Mutations in an antibody Fv designed against a DUF167 protein

The target is a DUF167 domain-containing protein from unclassified Thermoplasmatales.

Target sequence: MKIDVIVRHGDRPVEEIEGKVVVFTNEKRKNNRANVDVIRQLAKYYSVSISNIRIVAGATRPKKTIEIVM

Starting Fv, with heavy (HC) and light (LC) chains each numbered sequentially: VH: QVQLQESGPGLVKPSETLSLTCTVSGYSISGFNSWGWIRQPPGKGLEWIGSIRGDTPPIYNPSLKTRVTISVDTSKNQFSLKLSSVTAADTAVYYCARAGLTFSEELGRLVYTIDIWGQGTMVTVSS VL: QSALTQPPSASGSPGQSVTISCTGTSSDIGYTYSVSWYQQHPGKAPKLMIYEVSKRPSGVPDRFSGSKSGNTASLTVSGLQAEDEADYYCSSYNRHNLFVFGGGTKLTVL

Computed backbone of the complex, before any changes:
């Protein structure tokens, strides 16, 4: 399954806003800390292991394409 | 400051079970990090034994899988190793270790890196 | 047998550069970027020097560098110093979620 997500600054749970999955993080982009947090939150939201989630596009951008193996 | 300390008997008889405990201080064993055991026979290289993440079954080195049990006691902030049916070939320094979670830009996924090691404890298998 | 192949020894004079190779399978090296290098002085626990092929932890000098091409990872130690004399191990978190290690390389500073 592939989904598009939007990453924003904030301290809120993952939510769907206007048909888009939005992930909020306060982590800095340096050293990929934001991506670690994004994947942790998506794993929780979809009830899957972190091993089942891959960022396939947009790793350095707010708009990311995520692959989830369910 | 995160510290890992191995404890357990230094001498184990052949055919018995080697049992070690790793006490973790300065960090909660709960979460997404992986906790593992690595051994090193005298004068030889490092061999990964297995690892456990708190919410998943442990993963073991296939060559040892039938003899290995790794478990977590979150109330004591400890994890343990049991290796059954030991022989002289199991004589080694045993390290407990933490594997931290990082993001691989090339793979687009989270991966583990062993980043904190215990001091190591020598276990001798001898009659 | 170690899953990853390293030369048993390497040497260089102070100030020179030495490269240690680490060769594995596609699942152990080629398709993974979770390759690490460890330094071990006698009687001590291993110390992480390089992770994710080429990244250095805080406190590791930039004369330690790593790279990967195909199924071979490499550690380069430039500006060789006496304290660099140690055993060096490569490791990988492979595509099957297993940790594997090389057999180790004894680095001698002449």
């Amino acid at each position: 399954m592939k989904i598009d997500v939007i990453v924003r600054h904030g301290d809120r749970p993952v939510e769907e806003i206007e048909g888009k999955v939005v992930v909020f993080t306060n982590e800095k982009r340096k050293n990929n800390r934001a991506n670690v947090d994004v994947i942790r939150q998506l794993a929780k939201y979809y009830s899957v292991s972190i091993s089942n989630i891959r960022i396939v596009a947009g790793a350095t951008r707010p708009k990311k394409t995520i692959e989830i193996v369910m | 400051q995160v510290q890992l300390q191995e404890s357990g008997p230094g001498l184990v008889k052949p055919s018995e079970t080697l049992s070690l405990t790793c006490t973790v201080s300065g960090y909660s064993i709960s979460g997404f990090n992986s906790w593992g055991w690595i051994r090193q026979p005298p004068g030889k290289g490092l061999e990964w034994i297995g690892s456990i993440r708190g919410d998943t079954p442990p993963i073991y080195n296939p060559s040892l899988k039938t003899r290995v049990t790794i478990s977590v006691d979150t109330s004591k902030n400890q994890f343990s190793l049991k290796l059954s049916s030991v022989t002289a070939a199991d004589t080694a320094v045993y390290y407990c270790a933490r594997a931290g979670l990082t993001f691989s830009e090339e793979l687009g996924r989270l991966v583990y890196t062993i980043d904190i090691w215990g001091q190591g404890t020598m276990v001798t298998v001898s009659s | 047998q170690s899953a990853l192949t390293q030369p048993p020894s390497a040497s260089g004079s102070p100030g020179q550069s030495v490269t240690i190779s680490c060769t594995g399978t596609s699942s152990d090296i080629g398709y993974t970027y979770s390759v690490s290098w460890y330094q071990q002085h006698p009687g001590k626990a291993p110390k992480l020097m390089i992770y994710e092929v080429s990244k250095r932890p805080s406190g590791v000098p930039d004369r330690f560098s790593g790279s990967k091409s195909g199924n071979t990872a490499s550690l380069t130690v430039s500006g060789l110093q006496a304290e660099d004399e140690a055993d060096y191990y490569c490791s990988s978190y492979n595509r099957h979620n297993l940790f594997v290690f090389g057999g180790g390389t004894k680095l001698t500073v002449l």

Nothing here was measured in a laboratory: all structures and outcomes are computed predictions.

The first variant changes HC Phe103 to Leu and HC Gly108 to Ser, both in CDR-H3. The phenylalanine lies against target Asn32, Asn35, Ile39, Ile55 and Ala59, and the glycine forms a backbone-to-backbone hydrogen bond with Ile55. The pair is predicted to destabilize the complex, so the starting design remains the incumbent, the best so far. No reliable pose emerges. Leucine may cover less of this patch than a ring does, but the serine could also be responsible.

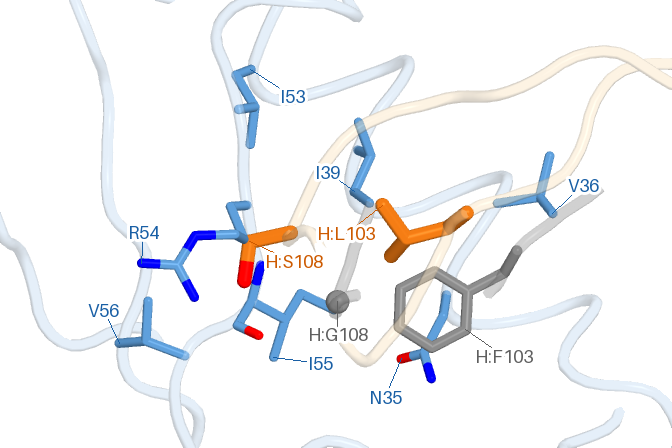
HC Phe103 to Leu and Gly108 to Ser, overlaid on the earlier pose near target Ile39 and Ile55, with old side chains gray, new ones orange and target residues blue. In every panel, a dashed line is a polar contact in that particular model; the text counts only contacts that most of the models share.

The next variant changes HC Leu101 to Asp, Phe103 to Thr, Gly108 to Trp and Arg109 to Tyr. Besides the two sites above, these affect a leucine touching target Ile50 and an arginine resting against target Arg54. The computed call is that binding is down, and the placement is uncertain. Losing two hydrophobic side chains while adding bulk at a backbone contact offers several possible causes.

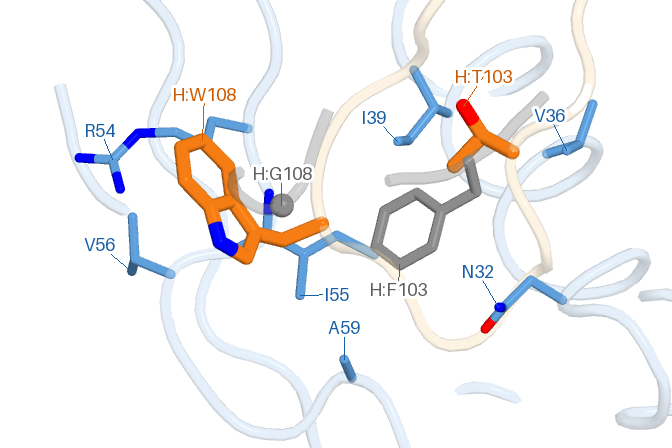
HC Gly108 to Trp and Phe103 to Thr, overlaid on the earlier pose near target Val36, Ile39 and Ile55.

HC Gly54 to Asn, HC Phe103 to Tyr and LC Tyr93 to Trp are tried together. Of the old residues, only the phenylalanine has steady target contacts. Relative to the incumbent, the predicted interaction is stronger, and all three mutations are kept. HC Tyr103 retains its predecessor's partners except Ala59, LC Trp93 (CDR-L3) reaches target Ile50 and Ser51, and HC Asn54 (CDR-H2) makes no lasting contact. The pose shifts, moving HC Phe32 (CDR-H1) off target Ile50 and onto Glu27 and Val36, and bringing HC Arg53 near target Arg40. The larger tryptophan ring plausibly adds useful packing, although its effect is not isolated.

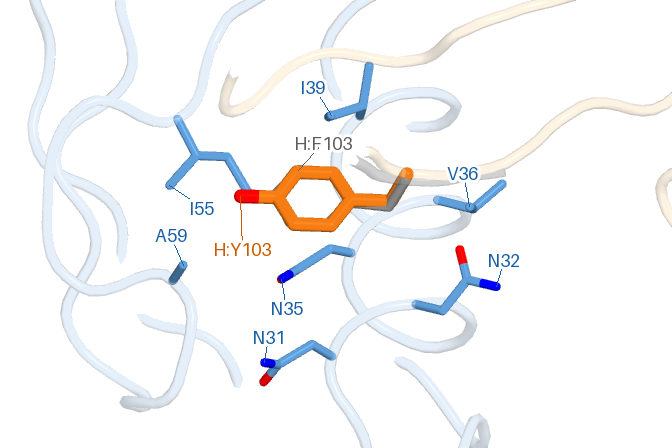
HC Phe103 to Tyr, with target Asn32, Asn35, Ile39 and Ile55.

HC Ser104 to Asp alters a CDR-H3 residue with no steady target contact. Predicted affinity worsens sharply, and the model finds no dependable pose. The contacts do not explain this; a charge beside HC Glu105 might disturb the shape of the loop.

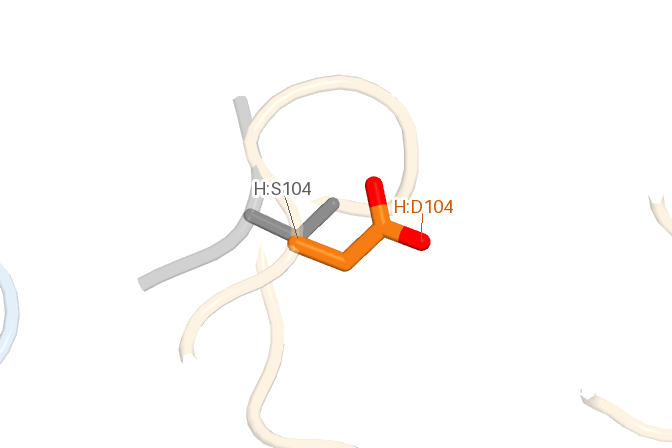
HC Ser104 to Asp, with no target residue near enough to be drawn.

Another variant combines HC Arg53 to Pro, Leu101 to Ile and Tyr103 to Asn. The arginine sits near target Arg40, the leucine touches Val36 and Ile50, and the tyrosine covers Asn32, Asn35, Ile39 and Ile55. In the modelled complex, the variant binds far less favorably than the incumbent, with no trustworthy placement. Removing the ring is a likely cost, though proline could also distort CDR-H2.

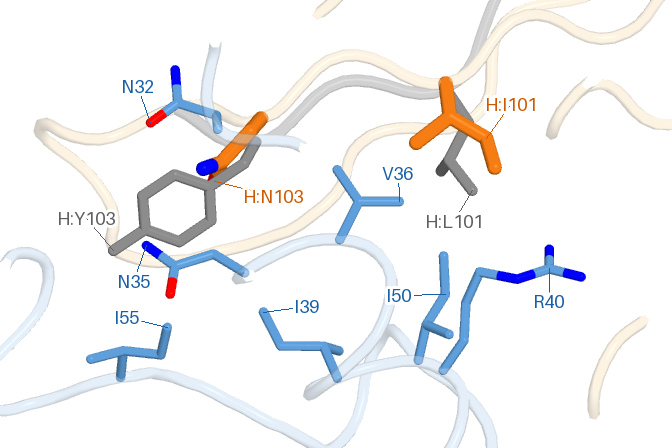
HC Tyr103 to Asn and Leu101 to Ile, with target Val36, Ile39, Ile50 and Ile55.

HC Tyr103 to Asn is then joined by HC Phe32 to Leu, Arg109 to Ser and Leu110 to Asn. The phenylalanine contacts target Glu27, Arg33 and Val36, the arginine contacts Arg54, and the leucine sits on Val36, Ile39 and Ile50. The set is predicted to destabilize the complex greatly, and its pose is unresolved. Small polar residues at HC positions 103 and 110 probably make poor cover for the target's aliphatic side chains.

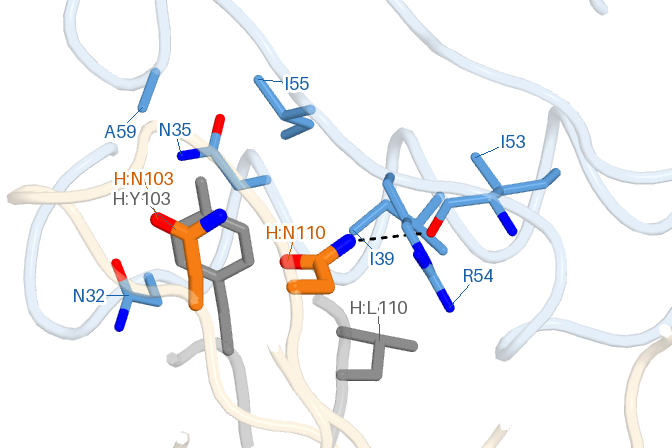
HC Tyr103 to Asn and Leu110 to Asn, with target Ile39, Ile53 and Ile55.

HC Tyr103 to Glu, on its own, replaces the ring lying on target Asn32, Asn35, Ile39 and Ile55. The computed call is that binding is far down, without a credible pose. This isolates the position as a sensitive one. A carboxylate is costly to strip of water and would likely be a poor neighbor for two isoleucines.

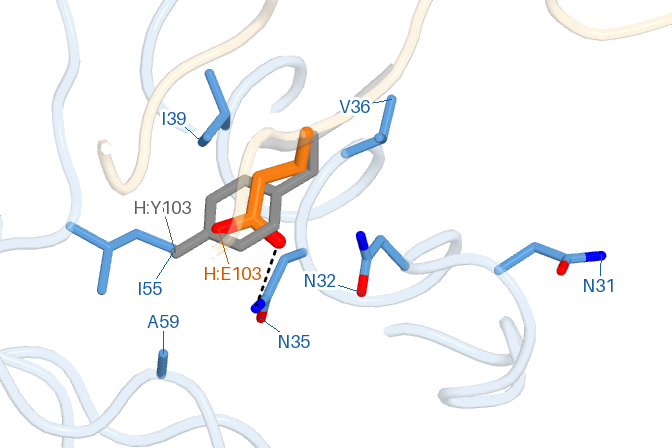
HC Tyr103 to Glu, with target Asn32, Asn35, Ile39 and Ile55.

The following variant carries HC Phe32 to Arg, HC Thr102 to Glu, HC Glu105 to Lys and LC Asn97 to Pro. The phenylalanine rests on target Glu27, Arg33 and Val36, the threonine grazes Val36, the glutamate has no steady partner, and the asparagine brushes Ser49, Ile50 and Ser51. The predicted interaction is much weaker than the incumbent's, and no pose is well defined. An arginine near target Arg33 and Arg40 may be repelled, but three charge changes and a proline cannot be disentangled.

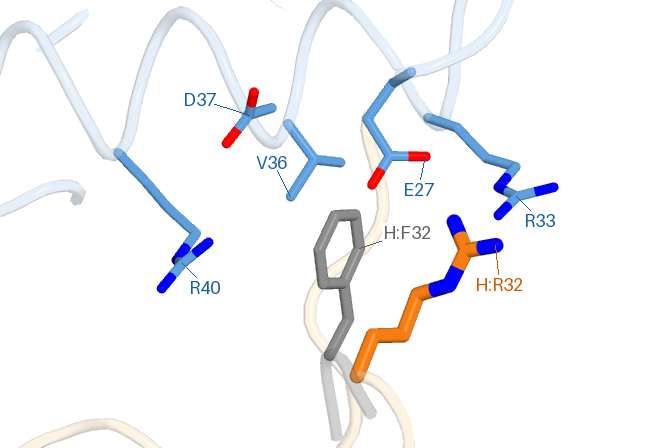
HC Phe32 to Arg, overlaid on the earlier pose near target Glu27, Arg33, Val36 and Arg40.

HC Arg53 to Trp and Tyr103 to Gln replace the charge near target Arg40 and the ring on Ile39 and Ile55. Expected affinity falls steeply, and the Fv cannot be placed reliably. The result fits a need for an aromatic residue at HC position 103, though the tryptophan's share is unknown.

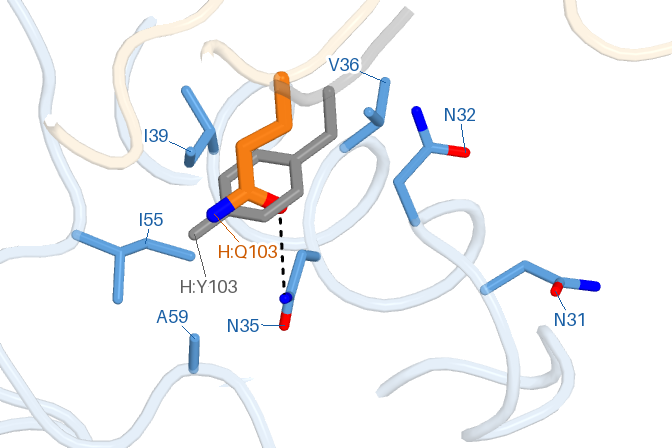
HC Tyr103 to Gln, with target Asn32, Asn35, Ile39 and Ile55.

HC Phe32 to Gly and Arg109 to Asn remove the side chains that meet target Glu27, Arg33 and Val36 on one hand and Arg54 on the other. This variant is modelled to bind far less favorably, with no settled pose. Lost packing at both sites probably outweighs any relief from separating two arginines.

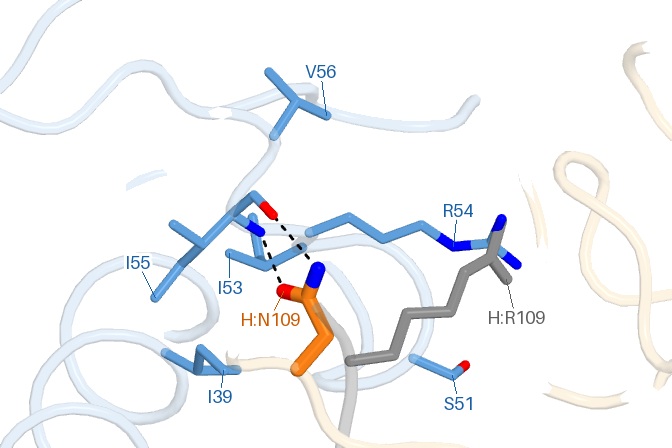
HC Arg109 to Asn, with target Ser51, Ile53 and Arg54.

HC Phe32 to Trp enlarges the ring on target Glu27, Arg33 and Val36. The stability of the complex is predicted to be about unchanged, so the phenylalanine stays. Tryptophan keeps those contacts and adds target Asp37 and Arg40. This helix surface appears to have room for a larger ring without rewarding it.

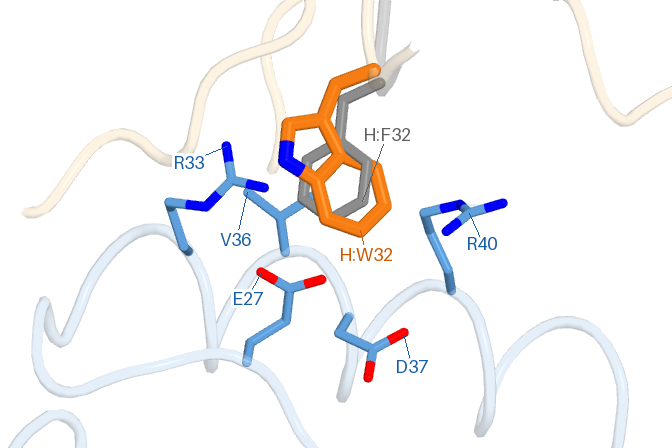
HC Phe32 to Trp, with target Glu27, Arg33, Val36, Asp37 and Arg40.

HC Gly100 to Glu and Thr102 to Ser change a CDR-H3 residue with no steady contact and one that just reaches target Val36. The computed call is that binding is up, and this variant becomes the incumbent. Neither new residue gains a contact. Elsewhere, LC Asn97 acquires a hydrogen bond to target Ser49, while LC Arg95 loses a backbone hydrogen bond to Ser51. The contacts leave the gain unexplained, and an indirect effect on the loop is possible.

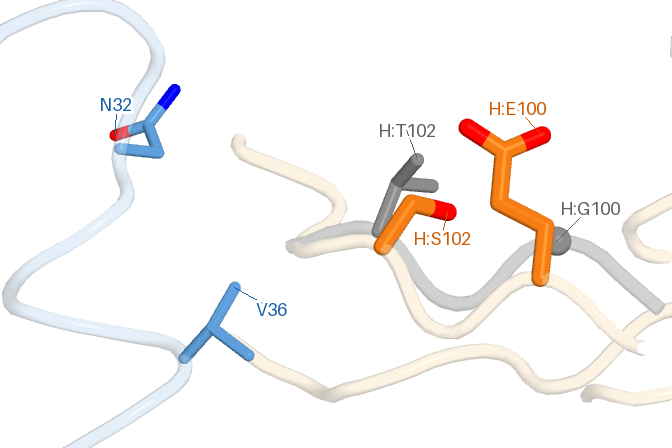
HC Thr102 to Ser and Gly100 to Glu, with target Asn32 and Val36.

Next come HC Phe32 to Leu, HC Arg53 to Asp, HC Leu107 to Ser and LC Tyr31 to Phe. The phenylalanine now touches target Arg33 and Val36, the arginine presses on Arg40, the leucine skims Arg54, and the tyrosine has no steady contact. The predicted interaction is neither stronger nor weaker, and the incumbent stands. HC Leu32 packs against target Glu27, Val36 and Arg40. Salt bridges link HC Asp53 to target Arg40 and HC Asp55 to target Lys44, and LC Thr32 hydrogen-bonds to target Ser51. However, HC Arg109 and LC Asn97 lose hydrogen bonds to target Ser51 and Ser49, so gains and losses may cancel.

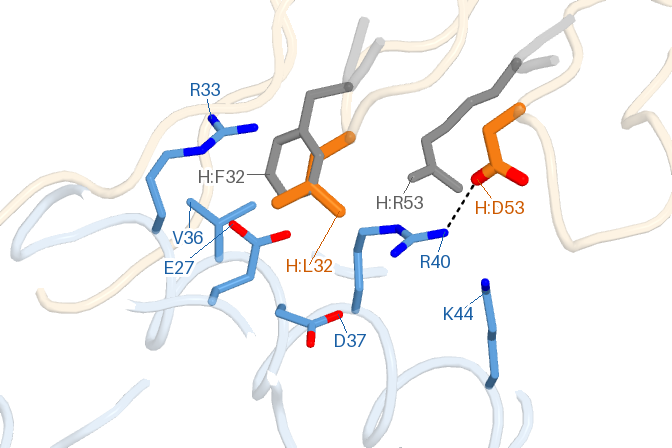
HC Phe32 to Leu and Arg53 to Asp, with target Val36, Arg40 and Lys44.

HC Arg109 to Tyr is combined with LC Asn94 to Tyr and LC Asn97 to Phe. The arginine lies against target Arg54 and hydrogen-bonds to the Ser51 backbone, LC Asn94 lightly touches target Ser49 and Ser51, and LC Asn97 hydrogen-bonds to Ser49. Predicted affinity worsens greatly, and the pose is uncertain. Two more rings in CDR-L3 may crowd the target's serine-bearing loop, though no mutation can be blamed individually.

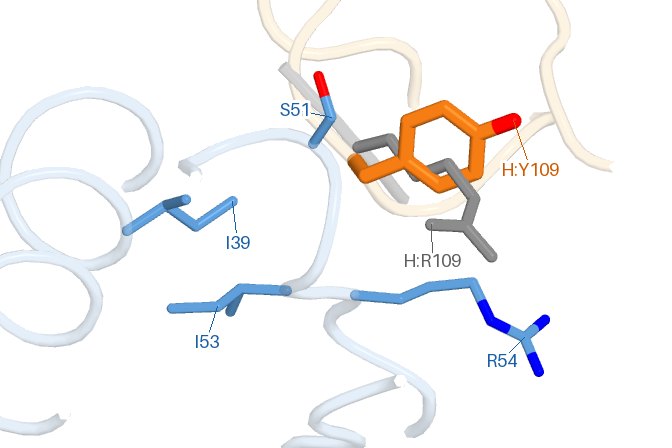
HC Arg109 to Tyr, with target Ser51, Ile53 and Arg54.

LC Asn97 to Asp alone alters the residue that packs against and hydrogen-bonds to target Ser49. In the modelled complex it binds more favorably than the incumbent, and it is adopted. The aspartate only grazes target Ser49, Ile50 and Ser51, but LC Asn94 and Arg95 gain backbone hydrogen bonds to Ser51. HC Arg109 loses its bond to that serine, and HC Arg53 stops packing on target Arg40. The benefit may come from a better seating of CDR-L3 as a whole.

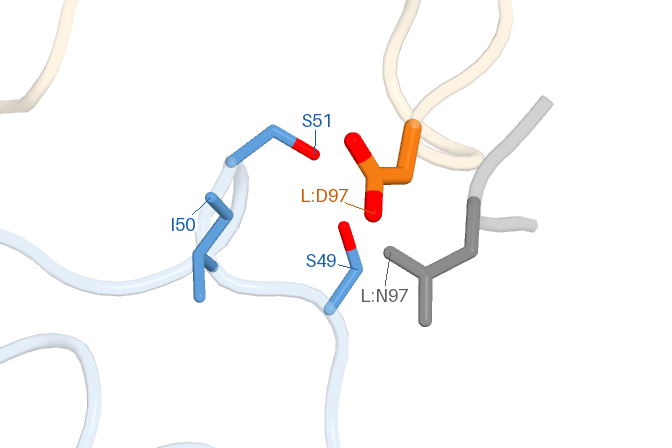
LC Asn97 to Asp, with target Ser49, Ile50 and Ser51.

HC Arg53 to Val, Tyr103 to Asn and Arg109 to Trp replace the arginines near target Arg40 and Arg54 and the ring on Asn32, Asn35, Ile39 and Ile55. The combination is predicted to destabilize the complex severely. HC Trp109 spreads over target Asn52, Ile53, Arg54 and Val69, and HC Leu107 gains a backbone hydrogen bond to Arg54. HC Asn103, however, holds only target Asn32, through packing and a backbone hydrogen bond, and HC Leu101 leaves target Ile50. Removing like charges apparently cannot compensate for the lost isoleucine contacts.

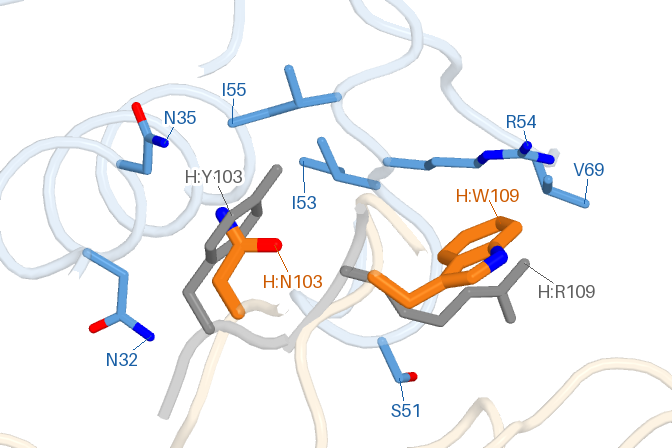
HC Tyr103 to Asn and Arg109 to Trp, with target Asn32, Ile53, Arg54 and Ile55.

HC Phe32 to Leu is tried with HC Glu105 to Gln and Gly108 to Ser. In this incumbent the phenylalanine spans target Glu27, Arg33, Val36, Asp37 and Arg40, the glutamate hydrogen-bonds to Asn32, and the glycine pairs with the Ile55 backbone. The computed call is that binding is down. The leucine loses Glu27 and Asp37, the glutamine loses the hydrogen bond, and the serine preserves the backbone pairing. Since the leucine was tolerated in an earlier combination, the lost bond may matter, but the three effects are not separated.

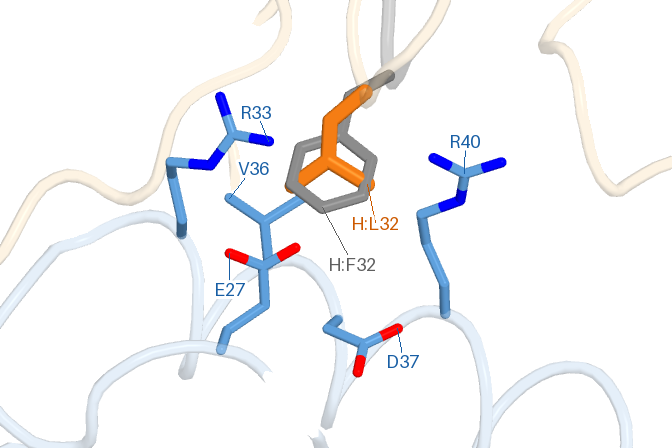
HC Phe32 to Leu, with target Glu27, Arg33, Val36, Asp37 and Arg40.

A further variant combines HC Leu107 to Ser and Arg109 to Tyr with LC Thr32 to Ser and Ser34 to Gly. The leucine grazes target Arg54 and the arginine lies against it, while neither CDR-L1 residue has a steady contact. The predicted interaction is stronger than the incumbent's, and all four are kept. HC Tyr109 lies along target Ser51, Asn52, Ile53 and Arg54, HC Ser107 makes a backbone hydrogen bond to Arg54, and HC Tyr112 reaches Ile50. HC Arg53 is no longer close to target Arg40, and LC Asn94 loses its bond to Ser51. A neutral ring plausibly suits the positively charged strand, but this tyrosine also appeared in two losing variants, so any benefit seems to depend on the accompanying mutations.

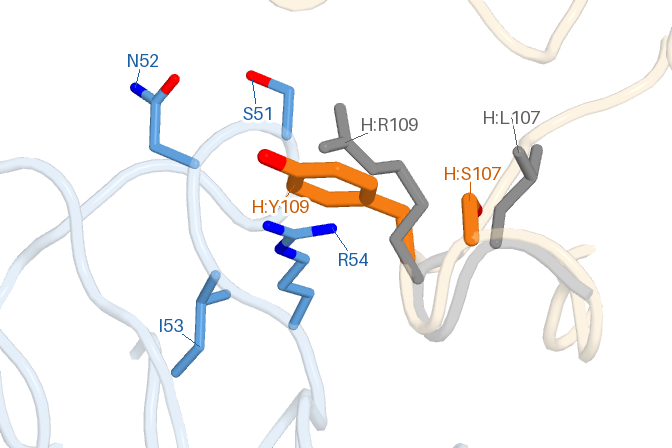
HC Arg109 to Tyr and Leu107 to Ser, with target Ser51, Asn52, Ile53 and Arg54.

This variant is the best overall, with a confidently modelled interface and far better predicted binding than the start. It carries HC Asn54, Glu100, Ser102, Tyr103, Ser107 and Tyr109, and LC Ser32, Gly34, Trp93 and Asp97.

Final Fv: VH: QVQLQESGPGLVKPSETLSLTCTVSGYSISGFNSWGWIRQPPGKGLEWIGSIRNDTPPIYNPSLKTRVTISVDTSKNQFSLKLSSVTAADTAVYYCARAELSYSEESGYLVYTIDIWGQGTMVTVSS VL: QSALTQPPSASGSPGQSVTISCTGTSSDIGYSYGVSWYQQHPGKAPKLMIYEVSKRPSGVPDRFSGSKSGNTASLTVSGLQAEDEADYYCSSWNRHDLFVFGGGTKLTVL

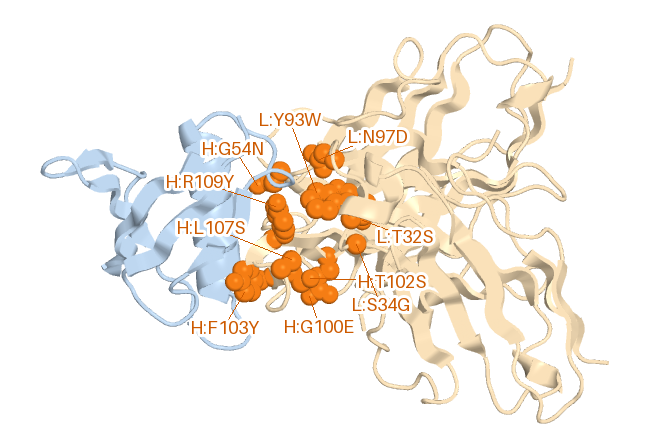
The whole final complex, with the target pale blue, the binder pale orange and side chains that differ from the start as orange spheres.

The predictions favor a binder whose CDR-H3 covers the hydrophobic surface between the target's Arg33–Arg40 helix and its Ile53–Ile55 strand. The clearest preference is for an aromatic residue at HC position 103, against target Ile39 and Ile55, as every variant lacking one fares worse. HC Leu101 and Leu110 add aliphatic packing on the helix, and HC Phe32 contributes a ring that gains nothing from enlargement. The strand is held by backbone hydrogen bonds from HC Ser107 and Gly108 and by the ring of HC Tyr109. Target Ile50 is covered by HC Tyr112 and LC Trp93. Polar contacts complete the interface: HC Glu105 with target Asn32, HC Asp55 with target Arg40, and a backbone hydrogen bond between LC Arg95 and target Ser51. Aspartate is favored over asparagine at LC position 97.

The predictions argue most directly against glutamate at HC position 103 and aspartate at HC position 104. With less certainty, because the evidence comes from combined mutations, they disfavor polar replacements for the two leucines, glycine or arginine at HC position 32, replacement of HC Gly108, and bulky rings at LC positions 94 and 97.